The target is an ESX-1 secretion-associated protein from Gordonia.

Target sequence: MSVEDLVYQRELWSRRAAVARECGEELGELARSLARVVEWNYFGRDCVEGQSVYDGLAALIDSGVGTLERVASDAVALAAAATGAIRELESADGVGGTLIGGQ

Starting minibinder sequence: MTLEEILKTIESRKESLEILEKNLAEAKEFREKIKKEGGPNSELETLEKIIEFNEKSAKIVKAAINELFDQAHEINAEKVKKSLEEKKAAQ

Every structure and binding outcome here is a prediction from modeled complexes of the two proteins, and none has been measured.

In the starting binder, L20 on helix 1 packs against the target's T67 and L68, and L47 on helix 2 against the target's L57. With L20G and L47R together, would you expect a stronger or weaker binder? Much weaker, by prediction, with no reliable docking arrangement. Glycine removes a side chain and tends to loosen a helix, while arginine brings charge to a nonpolar contact. Either could be responsible, and the start remains the parent sequence.

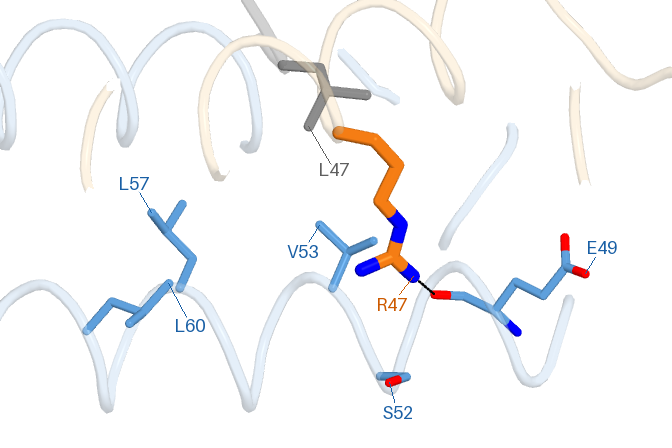
L47R near target V53, L57 and L60, with the old side chain gray, the new one orange and target residues blue. Throughout, dashed lines are the polar contacts of just the one model drawn; the text follows the consensus of the predictions, so the two can differ.

The binder's T9, on helix 1, rests against target L78. Does T9K improve predicted binding, or is it a liability? It is a serious liability, leaving the binder's placement uncertain. A long, charged lysine probably suits this leucine less well than a compact threonine does.

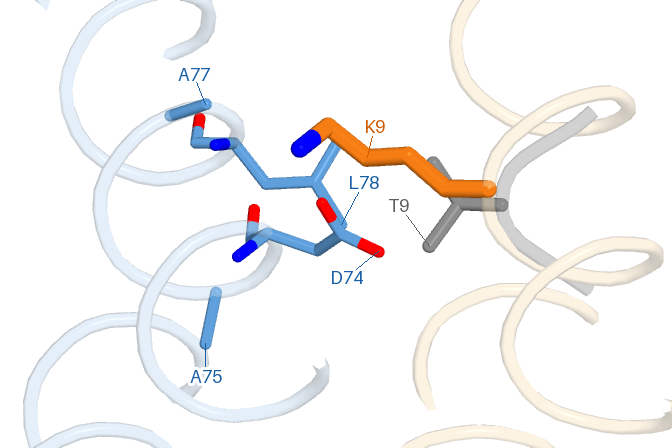
T9K laid onto the parent's pose, beside target D74, A75 and L78.

Farther along binder helix 1, F30 lies across the target's V53, G56 and L57. Does F30V cost us anything in modeled binding? Yes, a great deal, and no convincing complex forms. Target G56 has no side chain, so it likely leaves a hollow that a phenyl ring can cover and valine cannot reach.

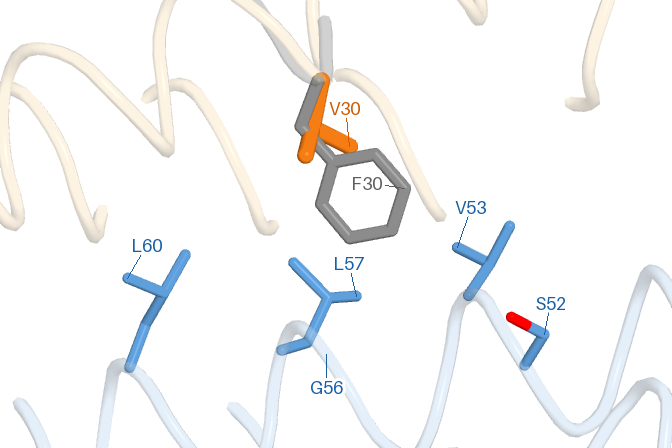
F30V opposite target V53, G56 and L57.

On binder helix 2, K49 leans on target V37, and E74 forms salt bridges with target R15 and R16. Would the K49A and E74F variant hurt the binder's predicted grip? Yes, badly, and its position becomes unclear. Losing the charge partner of two arginines is a plausible cause, but alanine also shortens the reach toward V37, and the effects cannot be separated.

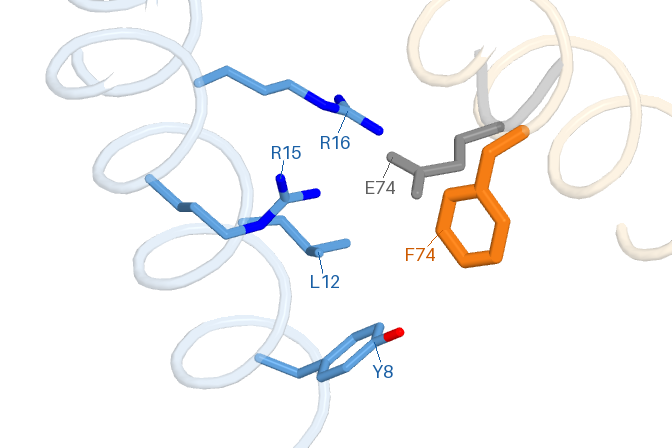
E74F laid onto the parent's pose, near target L12, R15 and R16.

The binder's E26, on helix 1, only grazes target L60. If E26D were made, would you expect stronger or weaker binding? Weaker, according to the model. Aspartate grazes L60 too, so the contacts do not explain the loss. Its poorer fit in helices may matter.

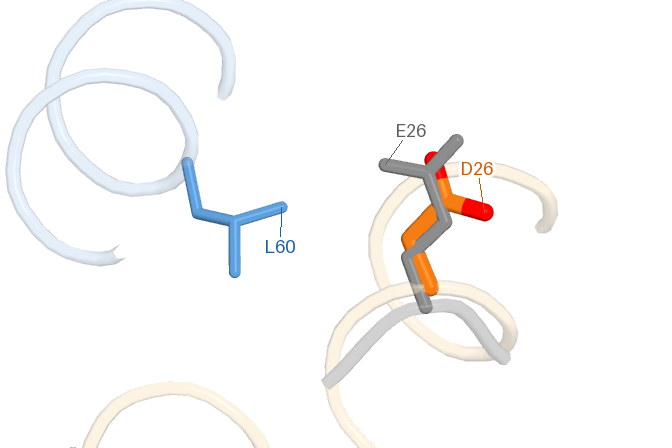
E26D beside target L60.

On the same binder helix, I19 brushes the target's S63, T67 and R70, while F30 covers target V53, G56 and L57. Do I19V and F30Y together improve predicted binding, or are they a liability? They are a liability, and the model finds no dependable pose. Tyrosine's hydroxyl may sit poorly on that nonpolar patch, though the shorter side chain at 19 could also contribute.

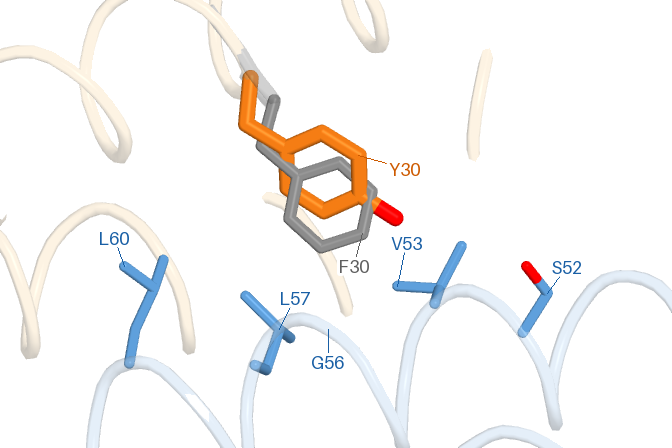
F30Y opposite target V53, G56 and L57.

I60, on binder helix 2, packs against target L27. Does I60V cost anything in computed binding? Yes, the loss is large, and the binder has no well-defined placement. Valine is only one carbon smaller, which suggests that this hydrophobic contact needs isoleucine's full reach.

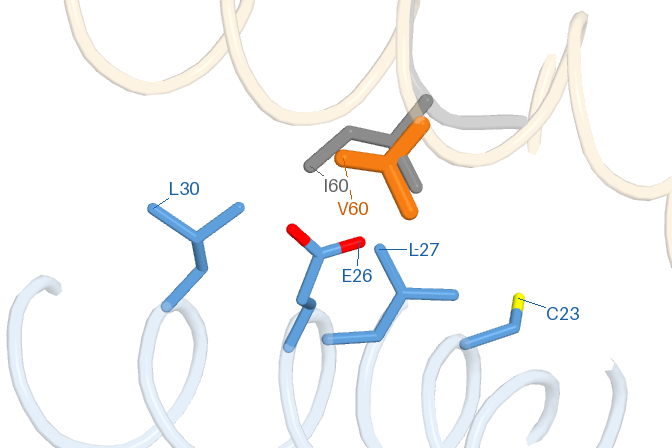
I60V laid onto the parent's pose, near target C23, E26, L27 and L30.

Also on binder helix 2, F53 sits against the target's S33, L34 and V37. Would F53Y hurt the modeled grip? No, it improves it greatly, and this design becomes the parent sequence. Tyrosine keeps all three contacts. Elsewhere, binder M1 loses touch with target A82, S12 loses its hydrogen bond to target D74, and E67 its salt bridge to target R15. These changes do not explain the gain. Possibly the site is exposed enough to welcome a hydroxyl while the ring stays packed.

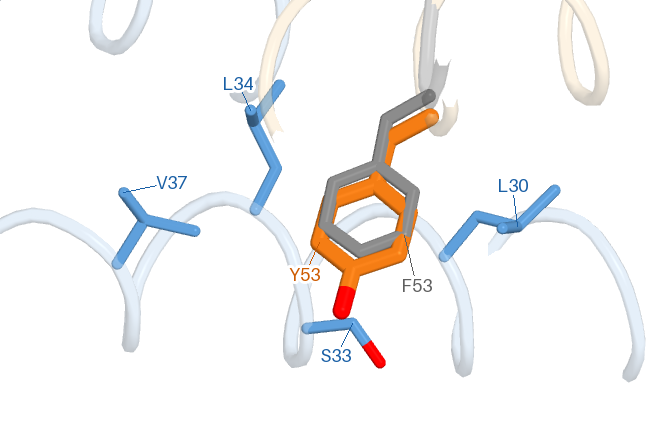
F53Y among target L30, S33, L34 and V37.

In this parent, the binder's L68 on helix 2 makes only glancing contact with target L78. Would you expect L68F to give a stronger or weaker binder? Far weaker in the prediction, with no trustworthy pose. Light contact need not mean spare room, and the rigid ring may crowd the target or the binder's own helices.

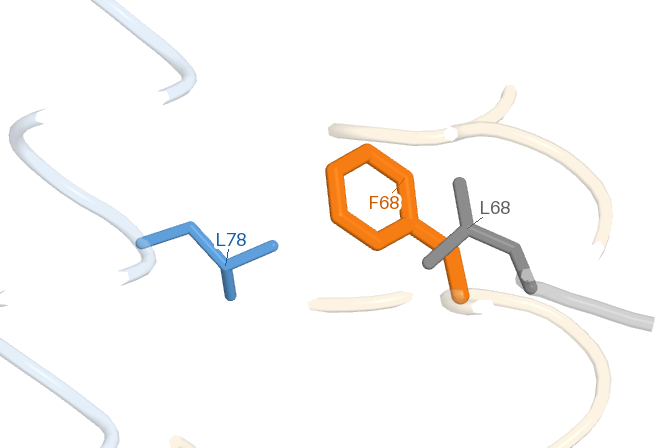
Binder mutation L68F beside target L78.

The binder's N23, on helix 1, hydrogen bonds to target S63, and its E78, on helix 2, just reaches target Q9. Do N23M and E78R help predicted binding, or are they a liability? They are a severe liability, and the docking becomes uncertain. Methionine cannot replace asparagine's hydrogen bond, and arginine adds positive charge near an arginine-rich target helix. Either or both may be to blame.

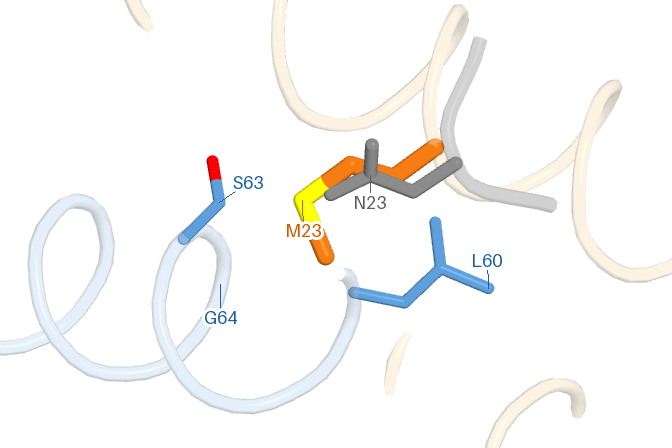
N23M near target L60, S63 and G64.

E43, on binder helix 2, forms a salt bridge with target R45 and packs on target V53. Does E43A cost us any predicted binding? No, it gains binding and is carried into the parent sequence. Alanine only skims target D46 and V53, while binder E67 and E74 each gain a salt bridge to target R15. Removing a charge near D46 and the nonpolar V53, or adding a good helix former, may outweigh the lost bridge.

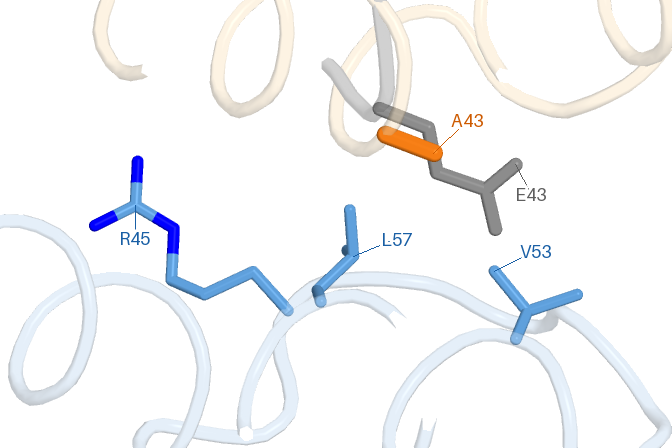
E43A near target R45, V53 and L57.

Now the binder's A43 lightly touches target D46 and V53, and its I60 packs on target E26 and L27. Would A43M with I60R hurt the predicted grip? Yes, severely. The binder docks differently, with M43 against the target's distant A81 and A82, and R60 making no lasting contact. Given the result for I60V, losing isoleucine is a likely cause, although methionine's part is not isolated.

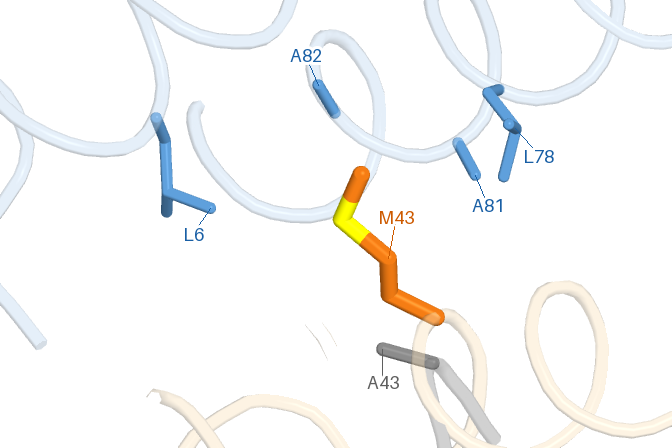
A43M with the parent laid onto the variant's pose, near target L78, A81 and A82.

I19, on binder helix 1, still has only faint contact with target S63, T67 and R70. If I19T were made, would you expect a stronger or weaker binder? Neither, as predicted binding is comparable, and the parent is kept. Threonine packs on target T67, while binder E74 loses its bridge to target R15. This tolerance of a smaller residue hints, without proving, that F30Y was the problem when paired with I19V.

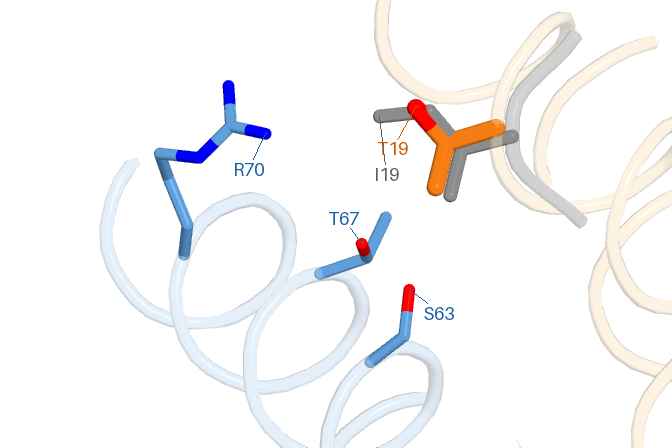
I19T beside target S63, T67 and R70.

R13, on binder helix 1, packs on target V71. T46, on helix 2, touches target V37, N41 and L57 and hydrogen bonds to N41. Do R13F and T46H improve modeled binding, or are they a liability? They improve it, and both join the parent sequence. Phenylalanine covers target V71 and A75, a nonpolar patch that plausibly suits it better than arginine, and histidine retains threonine's contacts and hydrogen bond. Binder M1 regains target A82 and a backbone hydrogen bond to A81, and T9 regains target L78. Meanwhile, binder S16 loses a hydrogen bond to target R70, and E67 its bridge to target R15. The credit belongs to the pair.

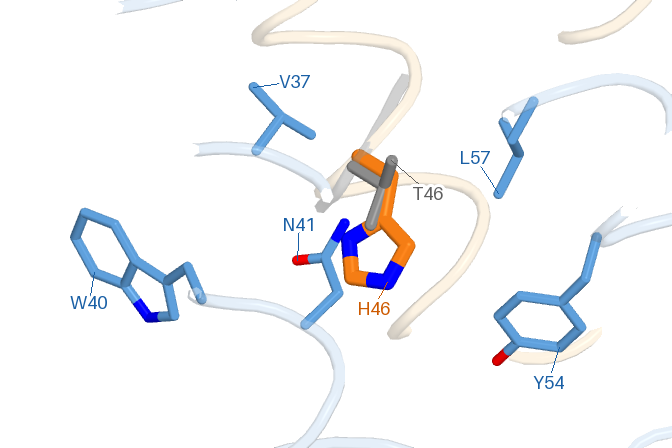
T46H near target V37, W40, N41 and L57.

The binder's S57, on helix 2, tucks against target L68. Does S57D cost anything in predicted binding? Yes, a lot. Aspartate touches target L30 as well as L68, and binder H46 picks up target V38. The added contacts probably cannot repay the cost of burying a negative charge among leucines.

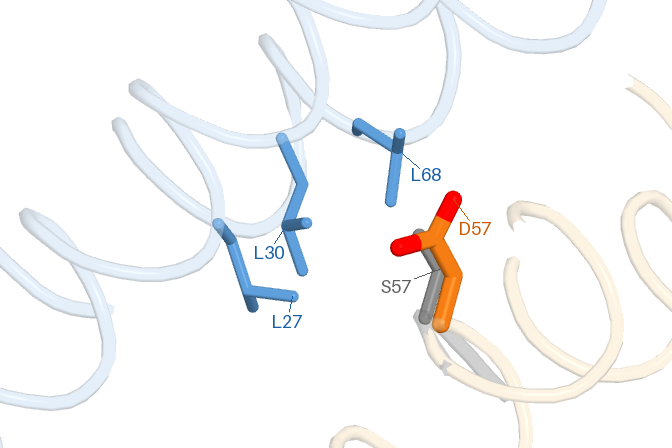
S57D among target L27, L30 and L68.

S12, on binder helix 1, hydrogen bonds to target D74 in the current parent. Would S12A hurt the computed grip? No, binding holds steady, and the parent is unchanged. Alanine scarcely touches D74, so the bond appears dispensable, perhaps because water can satisfy the aspartate equally well.

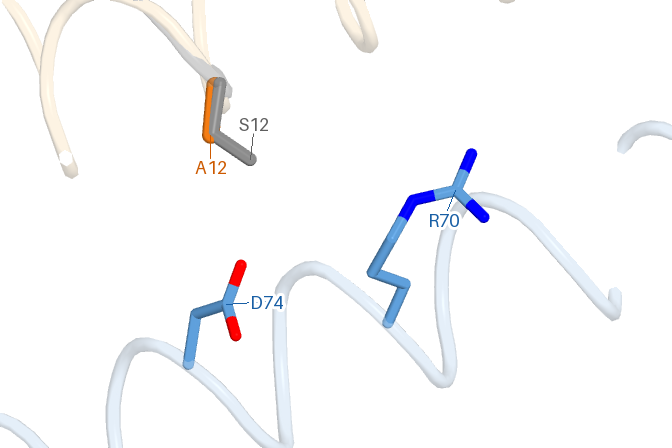
S12A near target R70 and D74.

The binder's E15, also on helix 1, has no consistent contact with the target. Would you expect E15Q to bind more strongly or more weakly? Neither, since the prediction is much as before, and the mutation is not kept. Glutamine stays clear of the target too, so the charge here seems unimportant. Binder H46 gains contact with target V38 and a hydrogen bond to the V37 backbone, while N23 loses its packing on target L60.

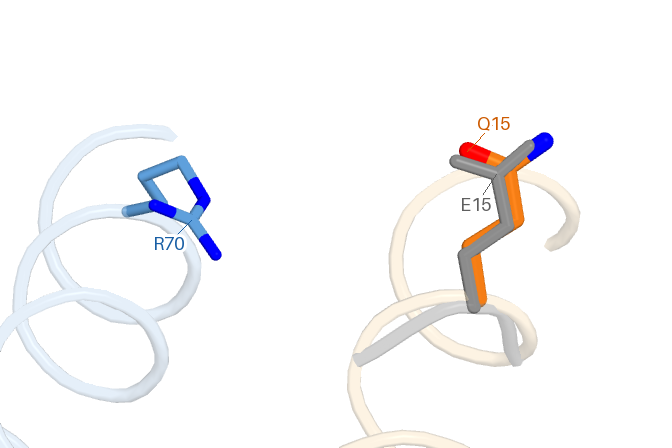
E15Q near target R70.

Near the start of binder helix 1, E5 brushes target L78 and A81. Does E5R improve predicted binding, or is it a liability? It is neutral, so the parent stays. Arginine packs on both residues and hydrogen bonds to the backbone of target A77. However, binder M1 loses its contacts with target R16 and A82 and its backbone bond to A81, so the gains and losses may cancel.

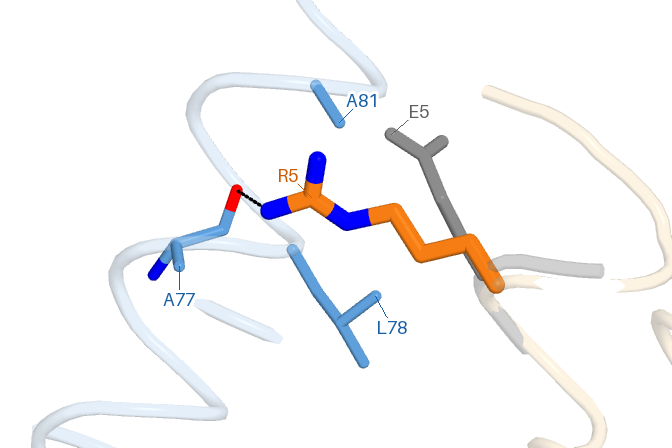
E5R beside target A77, L78 and A81.

The binder's E5 retains its light touch on target L78 and A81, and its E67, on helix 2, packs on target V19. Do E5D and E67I cost us any modeled binding? No, binding holds, and the parent is retained. Aspartate brushes the same two residues and isoleucine still meets V19, suggesting that position 67 does not need a charge.

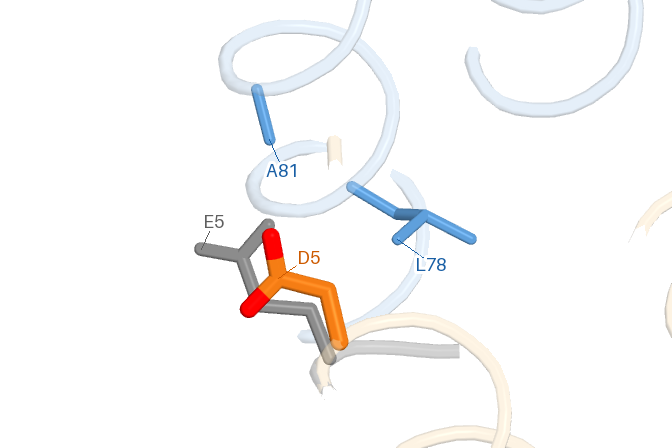
E5D beside target L78 and A81.

The best design carries R13F, E43A, T46H and F53Y. It is predicted to bind far better than the start, with a confidently modeled interface.

Its sequence: MTLEEILKTIESFKESLEILEKNLAEAKEFREKIKKEGGPNSALEHLEKIIEYNEKSAKIVKAAINELFDQAHEINAEKVKKSLEEKKAAQ

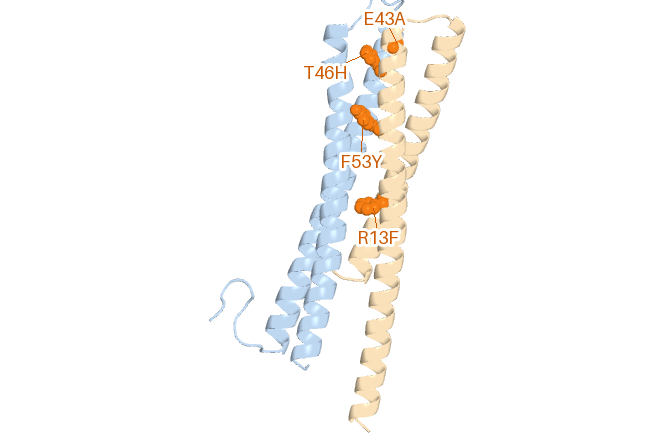
The whole complex, with the target pale blue, the binder pale orange and side chains that differ from the start as orange spheres.

The predictions favor two binder helices that cover the target's long hydrophobic face with closely fitted side chains. The clearest preferences are tyrosine at binder position 53 against target S33, L34 and V37, phenylalanine at 30 over target V53, G56 and L57, and isoleucine at 60 against target L27. Threonine at 9 and leucine at 68 suit target L78, and a small, uncharged residue at 57 suits target L68. Alanine is favored over glutamate at 43, glutamate over aspartate at 26, and phenylalanine at 13 together with histidine at 46.

The binder's L20, L47, N23 and E74 are worth preserving for their packing or polar bonds, though each was changed only alongside another residue. Binder positions 5, 12, 15, 19 and 67 tolerate at least some substitutions. The predictions argue against adding charge beside the target's leucines at binder positions 9 and 57, shrinking the side chains at 30 and 60, or putting a bulky ring at 68.